One proline stands out on the face of ureidoglycolate hydrolase that this binder covers: three side chains from a single binder helix rest against it. The target is an enzyme of purine breakdown, and the binder is a 63-residue minibinder. All structures and binding outcomes here were computed from predicted interfaces; none has been measured.

Target sequence: MIYTSSKSPPVRRRLARKDQRDKISMHEKSIKIQPLTQANFAPFGDVIEKDNHDFFPINQGLTERYHALSLAQVSGENVAVGMSIFHNLCATEIPFKIDMLERHPYGSQSFIPLQQQQFIIIVALPLDQTQPDEQQIFAFLSNGKQGITYHQGVWHHPLITLEANSDFLVVDRIGEGKNCDVHDLVESRWVVE

Starting binder sequence: VNYDDLTPEEWLERLAAIRRRARARGPYTPSWGLSAEDRFEIAFLARARGLTYWDVYDIVEAL

Predicted complex (target, then binder):
């Protein structure tokens, strides 16, 4: 089960603008949210979207196939690629704080929004074979028409959604064995607009 | 491998090897044929030279 991190206190909702971000920047580390694009996400995985992708007609021209936008990967014996629904209960307000990252060392993980909702993606480049580089954490905002796949072993934060009761089709590994490494950040990060 | 100790020639050869492996796998996704191990190596090669991942990724893509 994927948890979102603890919610930031709601008292700052009205101040989750430039003014609040300026105060946070004076005292604590922050990550600025960027638009999700394939170019920015390239180290971490695939953006599943029609925009800027070729397609070809099938079904006598009645269907346009955007072929192989992402491929699921799994490792190990007696494993399968499964399809699950993640029903994310709570909206997270911006700015919010993160204090951990996770990875799935034995498979990729795809998240496809079922309601055309935007969501936040937080990822890190590796420091070595076992740890994320806490100096290279990035945050992205999807545009409502985008899904993602994390490549196998990519450090990321659990699903964060901006609306309550958000549903995702999740495509990932089904199999035995530990497939979730957790890394607690030495210092928390604020995620800001 | 100690990436800080690579010569410029060894550094470039590792990028070329990544490119060759990626081409052999084919362009099945927008991220193009890179394995998890290739992505780790790009990150490590970049850090060894004070470059970003994207700087090195662009070099690999251009090879």
């Amino acid at each position: 089960m994927i948890y979102t991190s603890s919610k930031s206190p709601p008292v700052r909702r009205r101040l989750a603008r430039k003014d609040q971000r300026d105060k946070i920047s004076m005292h604590e580390k922050s990550i600025k949210i960027q638009p999700l694009t394939q170019a920015n996400f390239a180290p971490f995985g695939d953006v599943i979207e029609k925009d800027n992708h070729d397609f070809f007609p099938i079904n006598q021209g009645l269907t346009e196939r955007y072929h192989a936008l992402s491929l699921a990967q799994v490792s190990g014996e007696n494993v399968a690629v499964g399809m699950s629904i993640f029903h994310n209960l709570c909206a997270t307000e911006i700015p919010f704080k993160i204090d951990m990252l996770e990875r799935h060392p034995y498979g990729s993980q795809s998240f496809i929004p079922l309601q055309q909702q935007q969501f936040i993606i937080i990822v890190a480049l590796p420091l070595d074979q076992t740890q994320p580089d806490e100096q290279q954490i990035f945050a992205f905002l999807s545009n409502g028409k985008q899904g993602i796949t994390y490549h196998q072993g990519v450090w990321h934060h659990p699903l964060i959604t901006l609306e309550a009761n958000s549903d995702f089709l999740v495509v990932d590994r089904i199999g035995e064995g530990k497939n979730c490494d957790v890394h607690d950040l030495v210092e928390s990060r604020w995620v800001v607009e | 491998v100690n990436y800080d100790d690579l010569t410029p020639e060894e550094w470039l050869e590792r990028l070329a090897a990544i490119r060759r492996r990626a081409r052999a796998r084919g362009p099945y996704t927008p991220s193009w044929g890179l394995s998890a191990e290739d992505r780790f190596e790009i990150a490590f090669l970049a850090r060894a030279r004070g470059l970003t991942y994207w700087d090195v990724y662009d070099i690999v893509e251009a090879l």

That proline is the target's P126, in a loop that runs on through L127 and D128. In the starting design, the binder's F40, A43 and F44, all on its second helix, lay against it, while R47 hydrogen-bonded to the backbone of P126 and L127. Further along helix 2, R39 met the target's H151. The binder's loop placed T29 and P30 by the target's L71, L69 and D46, with S31 hydrogen-bonded to D46. On helix 3, Y53 sat against the target's P43 and L125, and W54 reached P43, F44 and F138 while hydrogen-bonding to the backbone of A39 and N40. Each round below changed the best design so far, called the parent.

Round 1 tested F44W on helix 2. The change was predicted to impair binding severely, so the parent stayed. F44 had touched the target's P126 and D128; with W44 the model found no dependable placement, so there were no new contacts to read. Tryptophan is also aromatic but larger, so a lack of room is a reasonable inference.

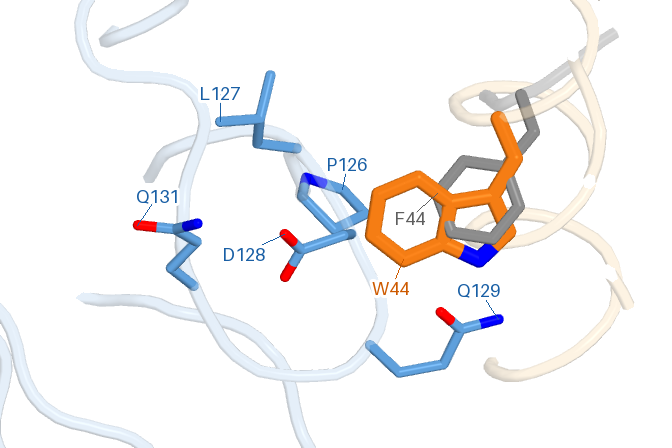
Close-up of F44W near the target's P126, L127, D128, Q129 and Q131, with the old side chain in gray, the new one in orange and the target's residues in blue. The close-ups each come from a single predicted structure, whose polar contacts are dashed; the description keeps to bonds found in a majority of the models.

Round 2 tested Y53F on helix 3, which removes one hydroxyl. It was predicted to improve binding and became the new parent. F53 kept the contacts with the target's P43 and L125 and added A42. Elsewhere, F40 gained G153 and R47 gained a salt bridge with D133, while W54 lost the target's F44. Phenylalanine, being less polar, probably suits these nonpolar neighbors better.

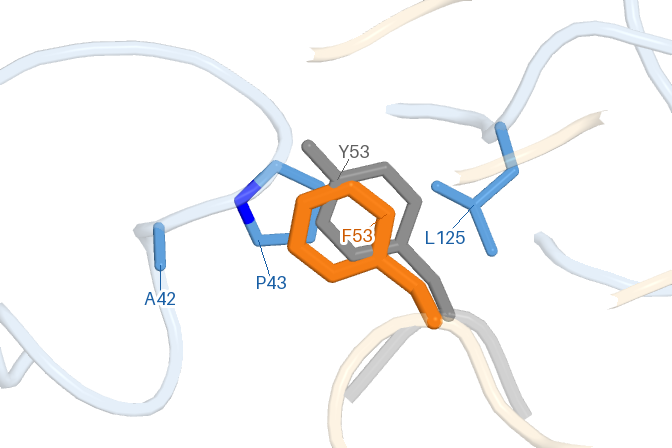
Close-up of Y53F beside the target's A42, P43 and L125.

Round 3 tested P30Q in the binder's loop. It was expected to leave binding about the same, and the parent was kept. P30 had touched D46, L69, S70 and L71. Q30 kept D46, met Q38 and H53, and hydrogen-bonded to the backbone of V47 and L69, but no longer touched S70 or L71. The new polar contacts may roughly have paid for the lost ones.

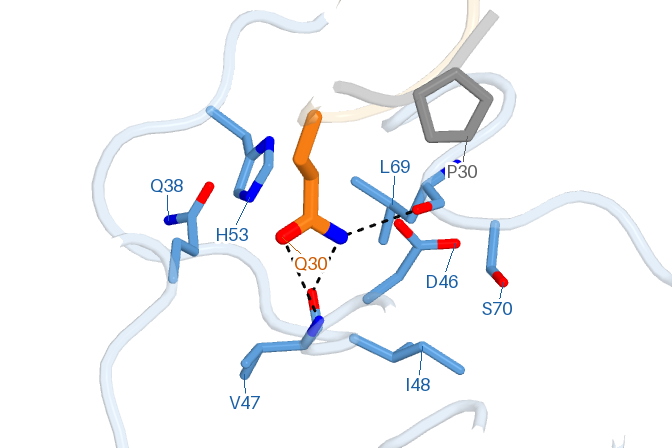
Close-up of P30Q among the target's Q38, D46, V47, I48, H53, L69 and S70.

Round 4 returned to helix 3 with F53M. This was predicted to weaken binding greatly, and the parent stayed. M53 still met the target's P43 and L125 but lost A42, and the whole binder shifted. R39 lost its hydrogen bond to the backbone of A42, and P30 lost L69, though F40 gained Q129 and Y57 gained P43. Methionine is nonpolar but has no ring, which may be what this spot missed.

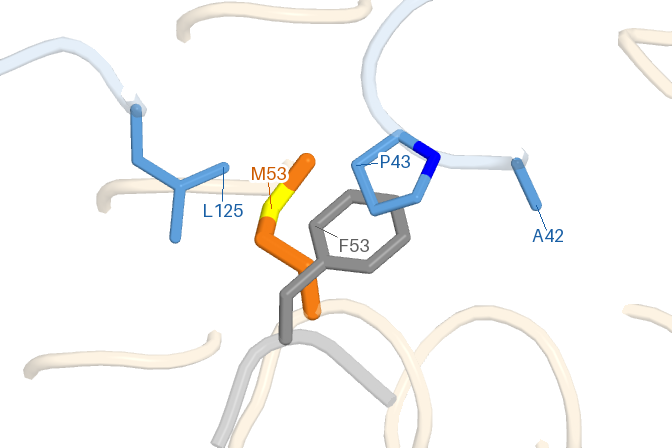
Close-up of F53M beside the target's A42, P43 and L125.

Round 5 put a charge at the same place, F53E. It was predicted to destabilize the complex badly, and the parent was retained. F53 had rested on A42, P43 and L125; E53 gave no trustworthy placement. A negative charge is likely a poor match for such nonpolar surroundings.

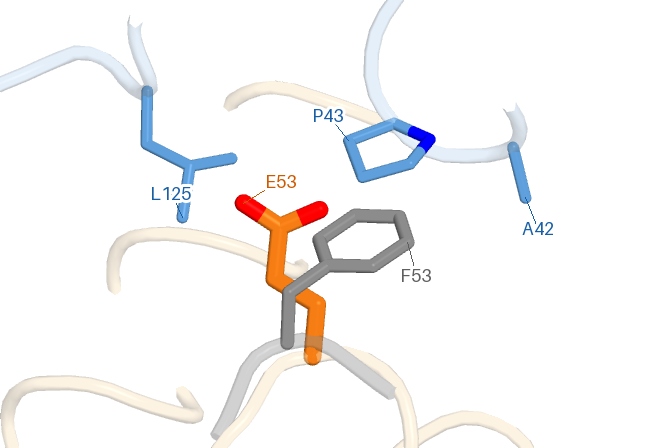
Close-up of F53E, laid onto the earlier design's pose, beside the target's A42, P43 and L125.

Round 6 tested Y57Q, one turn further along helix 3. It was expected to hurt binding, and the parent stood. Y57 had lain against the target's A42, whereas Q57 hardly reached it. F53 lost A42 as well, while W54 regained the target's F44. Glutamine is polar and has no ring, so it probably covers the alanine less well.

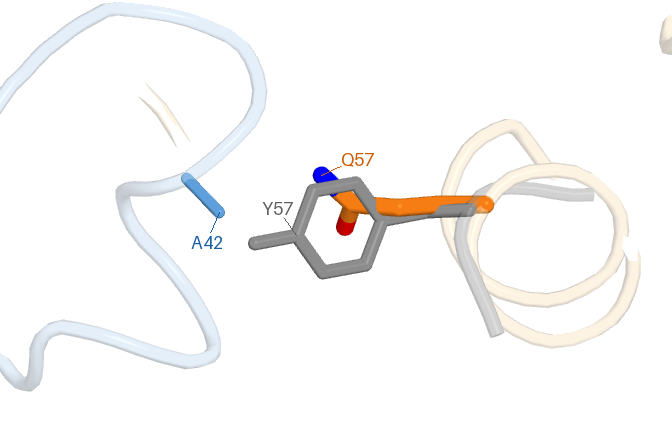
Close-up of Y57Q near the target's A42.

Round 7 went back to helix 2 with F44R. Binding was predicted to be severely impaired, and the parent stayed. The contacts of F44 with P126 and D128 gave way to a model with no reliable placement. Arginine is long and charged, and although the target's D128 is acidic, that attraction was apparently not enough to replace the ring.

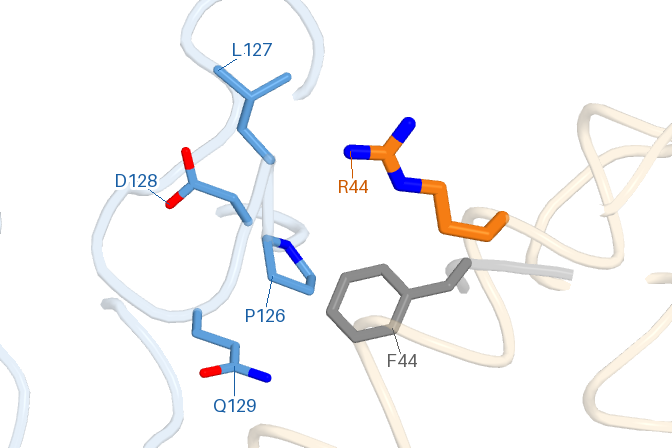
Close-up of F44R near the target's P126, L127, D128 and Q129.

Round 8 tried a smaller, polar ring there, F44H. It too was predicted to weaken binding by a wide margin, leaving the parent in place. H44 hydrogen-bonded to the backbone of L127 but gave up P126 and D128, and the binder shifted. F40 moved from G153 to D128 and Q129, R39 traded the backbone of A42 for that of P43, and F53 lost A42. Histidine's polarity probably made it a weak substitute against the proline.

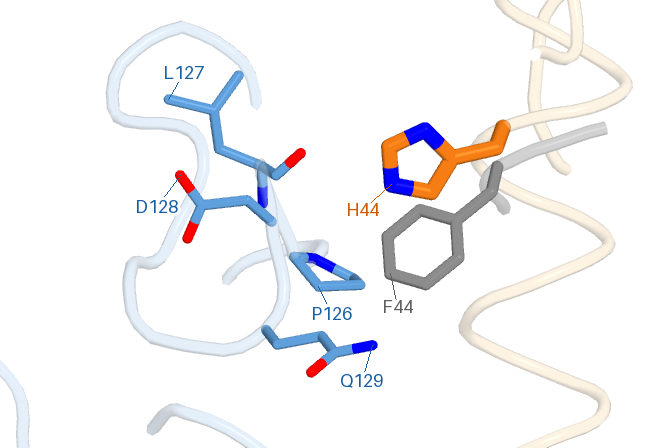
Close-up of F44H near the target's P126, L127, D128 and Q129.

Round 9 made two changes together, W32G/A36G, the first in the loop and the second on helix 2. The pair was predicted to strengthen binding and became the new parent. W32 had no steady contact with the target, and neither did G32. A36 had touched Q152; at G36 the binder's own backbone hydrogen-bonded to H151. R39 also gained a hydrogen bond to the backbone of G45. Losing the alanine's methyl may have let the backbone come close, but the two changes were never separated, so neither can claim the gain.

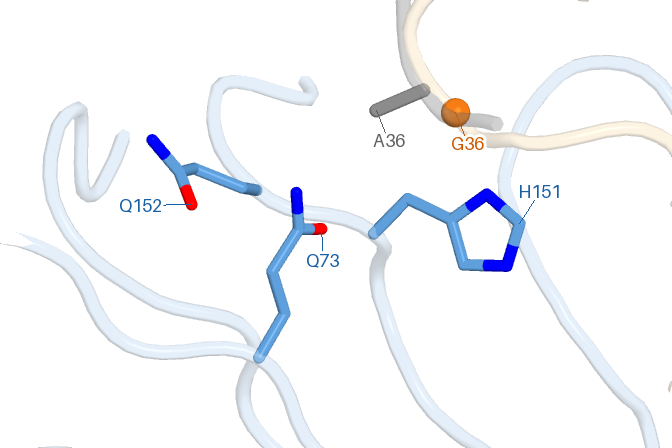
Close-up of A36G, from the pair W32G/A36G, near the target's Q73, H151 and Q152.

Round 10 tested F40M on helix 2. It was expected to hurt binding, and the parent was kept. F40 had touched P126, G153 and V154; M40 held P126 and met Q129 but lost the other two. R39 lost both its salt bridge with D46 and its hydrogen bond to G45, and F53 lost A42, while R47 gained one to the backbone of L127. Swapping a ring for a flexible chain probably cost some of the fit.

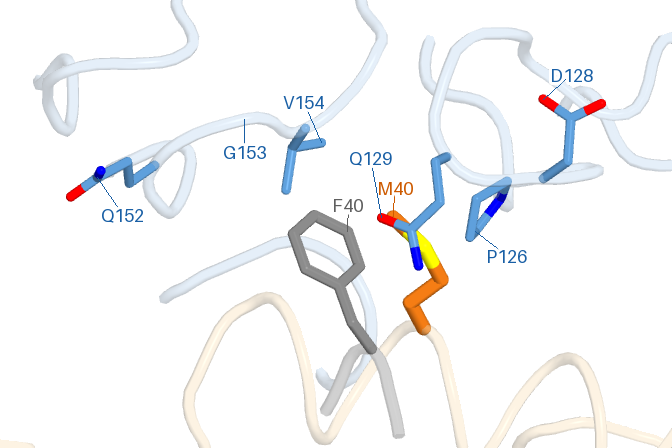
Close-up of F40M near the target's P126, D128, Q129, Q152, G153 and V154.

Round 11 tested R47Y, near the end of helix 2. The complex was predicted to be strongly destabilized, so the parent remained. R47 had hydrogen-bonded to the backbone of P126, lain along L127 and formed a salt bridge with D133. Y47 kept the first of these and hydrogen-bonded to D133, but lost L127. R39 again lost D46 and G45. Tyrosine has no positive charge to offer the acidic D133, a likely part of the cost.

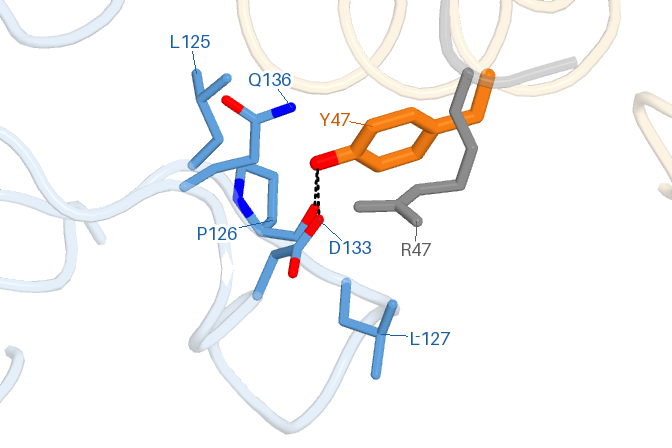
Close-up of R47Y near the target's L125, P126, L127, D133 and Q136.

Round 12 tested R39Y, also on helix 2. Binding was predicted to weaken, and the parent was unchanged. R39 had hydrogen-bonded to the backbone of A42 and G45, touched P43 and H151, and paired with D46. Y39 turned to a different set, the target's F44, L125, P126 and V154, with hydrogen bonds to the backbone of A124 and W155, and the binder shifted. The lost positive charge is one plausible reason, since D46 went unpaired.

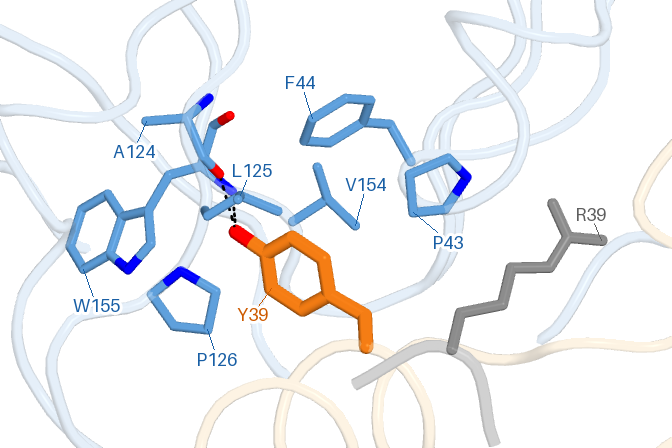
Close-up of R39Y near the target's P43, F44, A124, L125, P126, V154 and W155.

Round 13 tested R39K at the same position. This change was predicted to improve binding, and it became the new parent. K39 kept the hydrogen bond to the backbone of A42 and the contacts with P43 and H151, touched A42 and hydrogen-bonded to H151. It gave up G45 and the salt bridge with D46. Lysine retains the positive charge, but the contacts do not clearly explain why it should outdo arginine.

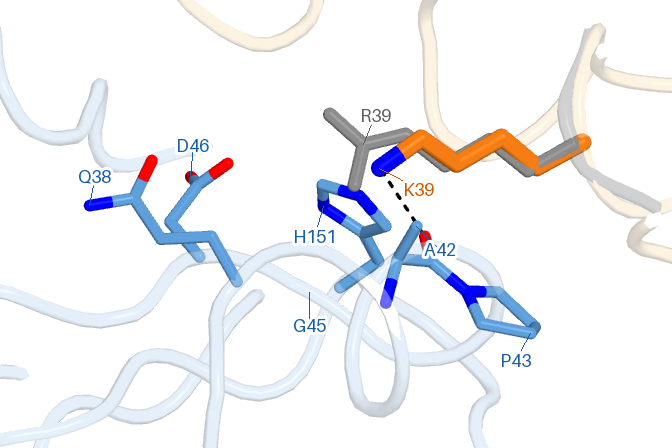
Close-up of R39K near the target's Q38, A42, P43, G45, D46 and H151.

Round 14 returned to the loop with P30I. It was expected to impair binding, and the parent stayed. I30 kept L69 and met H53, but lost D46, S70 and L71. Unlike glutamine here, isoleucine cannot make side-chain hydrogen bonds, so it probably had nothing to offset those losses.

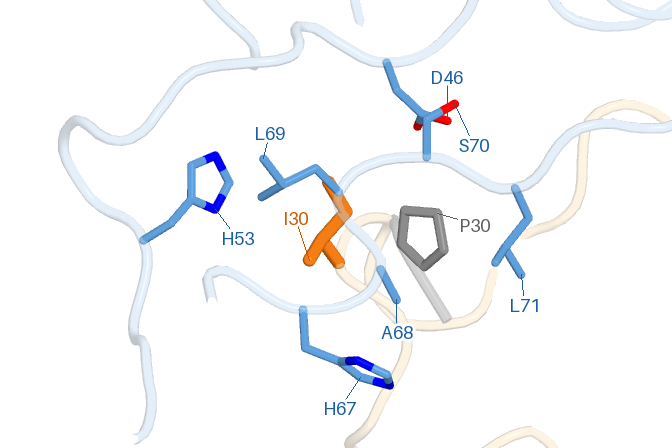
Close-up of P30I near the target's D46, H53, H67, A68, L69, S70 and L71.

Round 15 tested Y57F on helix 3. It was predicted to make little difference, and the parent was kept. Both Y57 and F57 lay against A42, which suggests that the hydroxyl matters little here.

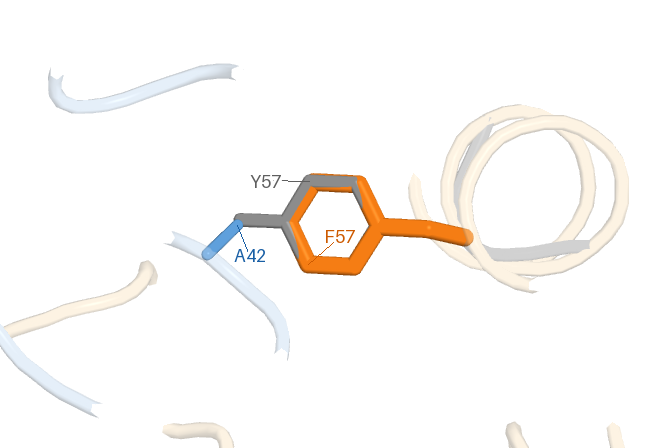
Close-up of Y57F near the target's A42.

The best design overall was therefore the one from round 13, carrying Y53F, W32G/A36G and R39K. It is predicted to bind far better than the starting design.

Best binder sequence: VNYDDLTPEEWLERLAAIRRRARARGPYTPSGGLSGEDKFEIAFLARARGLTFWDVYDIVEAL

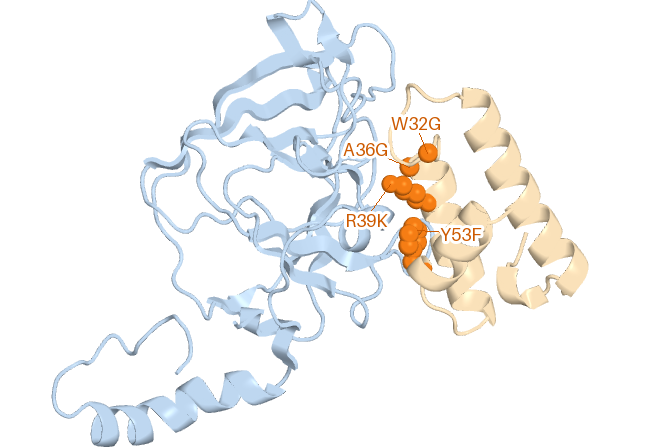
The whole complex of the best design, with the target in pale blue, the binder in pale orange and the side chains that differ from the start as orange spheres.

Taken together, the predictions favor a binder that sets aromatic rings against the target's small and nonpolar residues. Position 44, facing P126 and D128, favors phenylalanine; a larger ring, a polar ring and a long charged chain were all expected to cost a great deal. Position 40, by P126, G153 and V154, also favors phenylalanine over methionine. Position 53, against A42, P43 and L125, favors phenylalanine over tyrosine, and both a flexible chain and a negative charge are best avoided. Position 57 needs a ring over A42, with or without a hydroxyl, rather than glutamine.

Positive charge belongs at two places. Position 47 favors arginine, near L127 and the acidic D133. Position 39 favors lysine, then arginine, by A42, P43 and H151; tyrosine fared worse at both positions. In the loop, position 30 accepts proline or glutamine near D46 and L69, but not isoleucine as readily. Glycine at 32 and 36 is favored only as a pair, since neither was tried alone. T29, S31, A43 and W54 also touch the target but were never varied, so what they need remains open.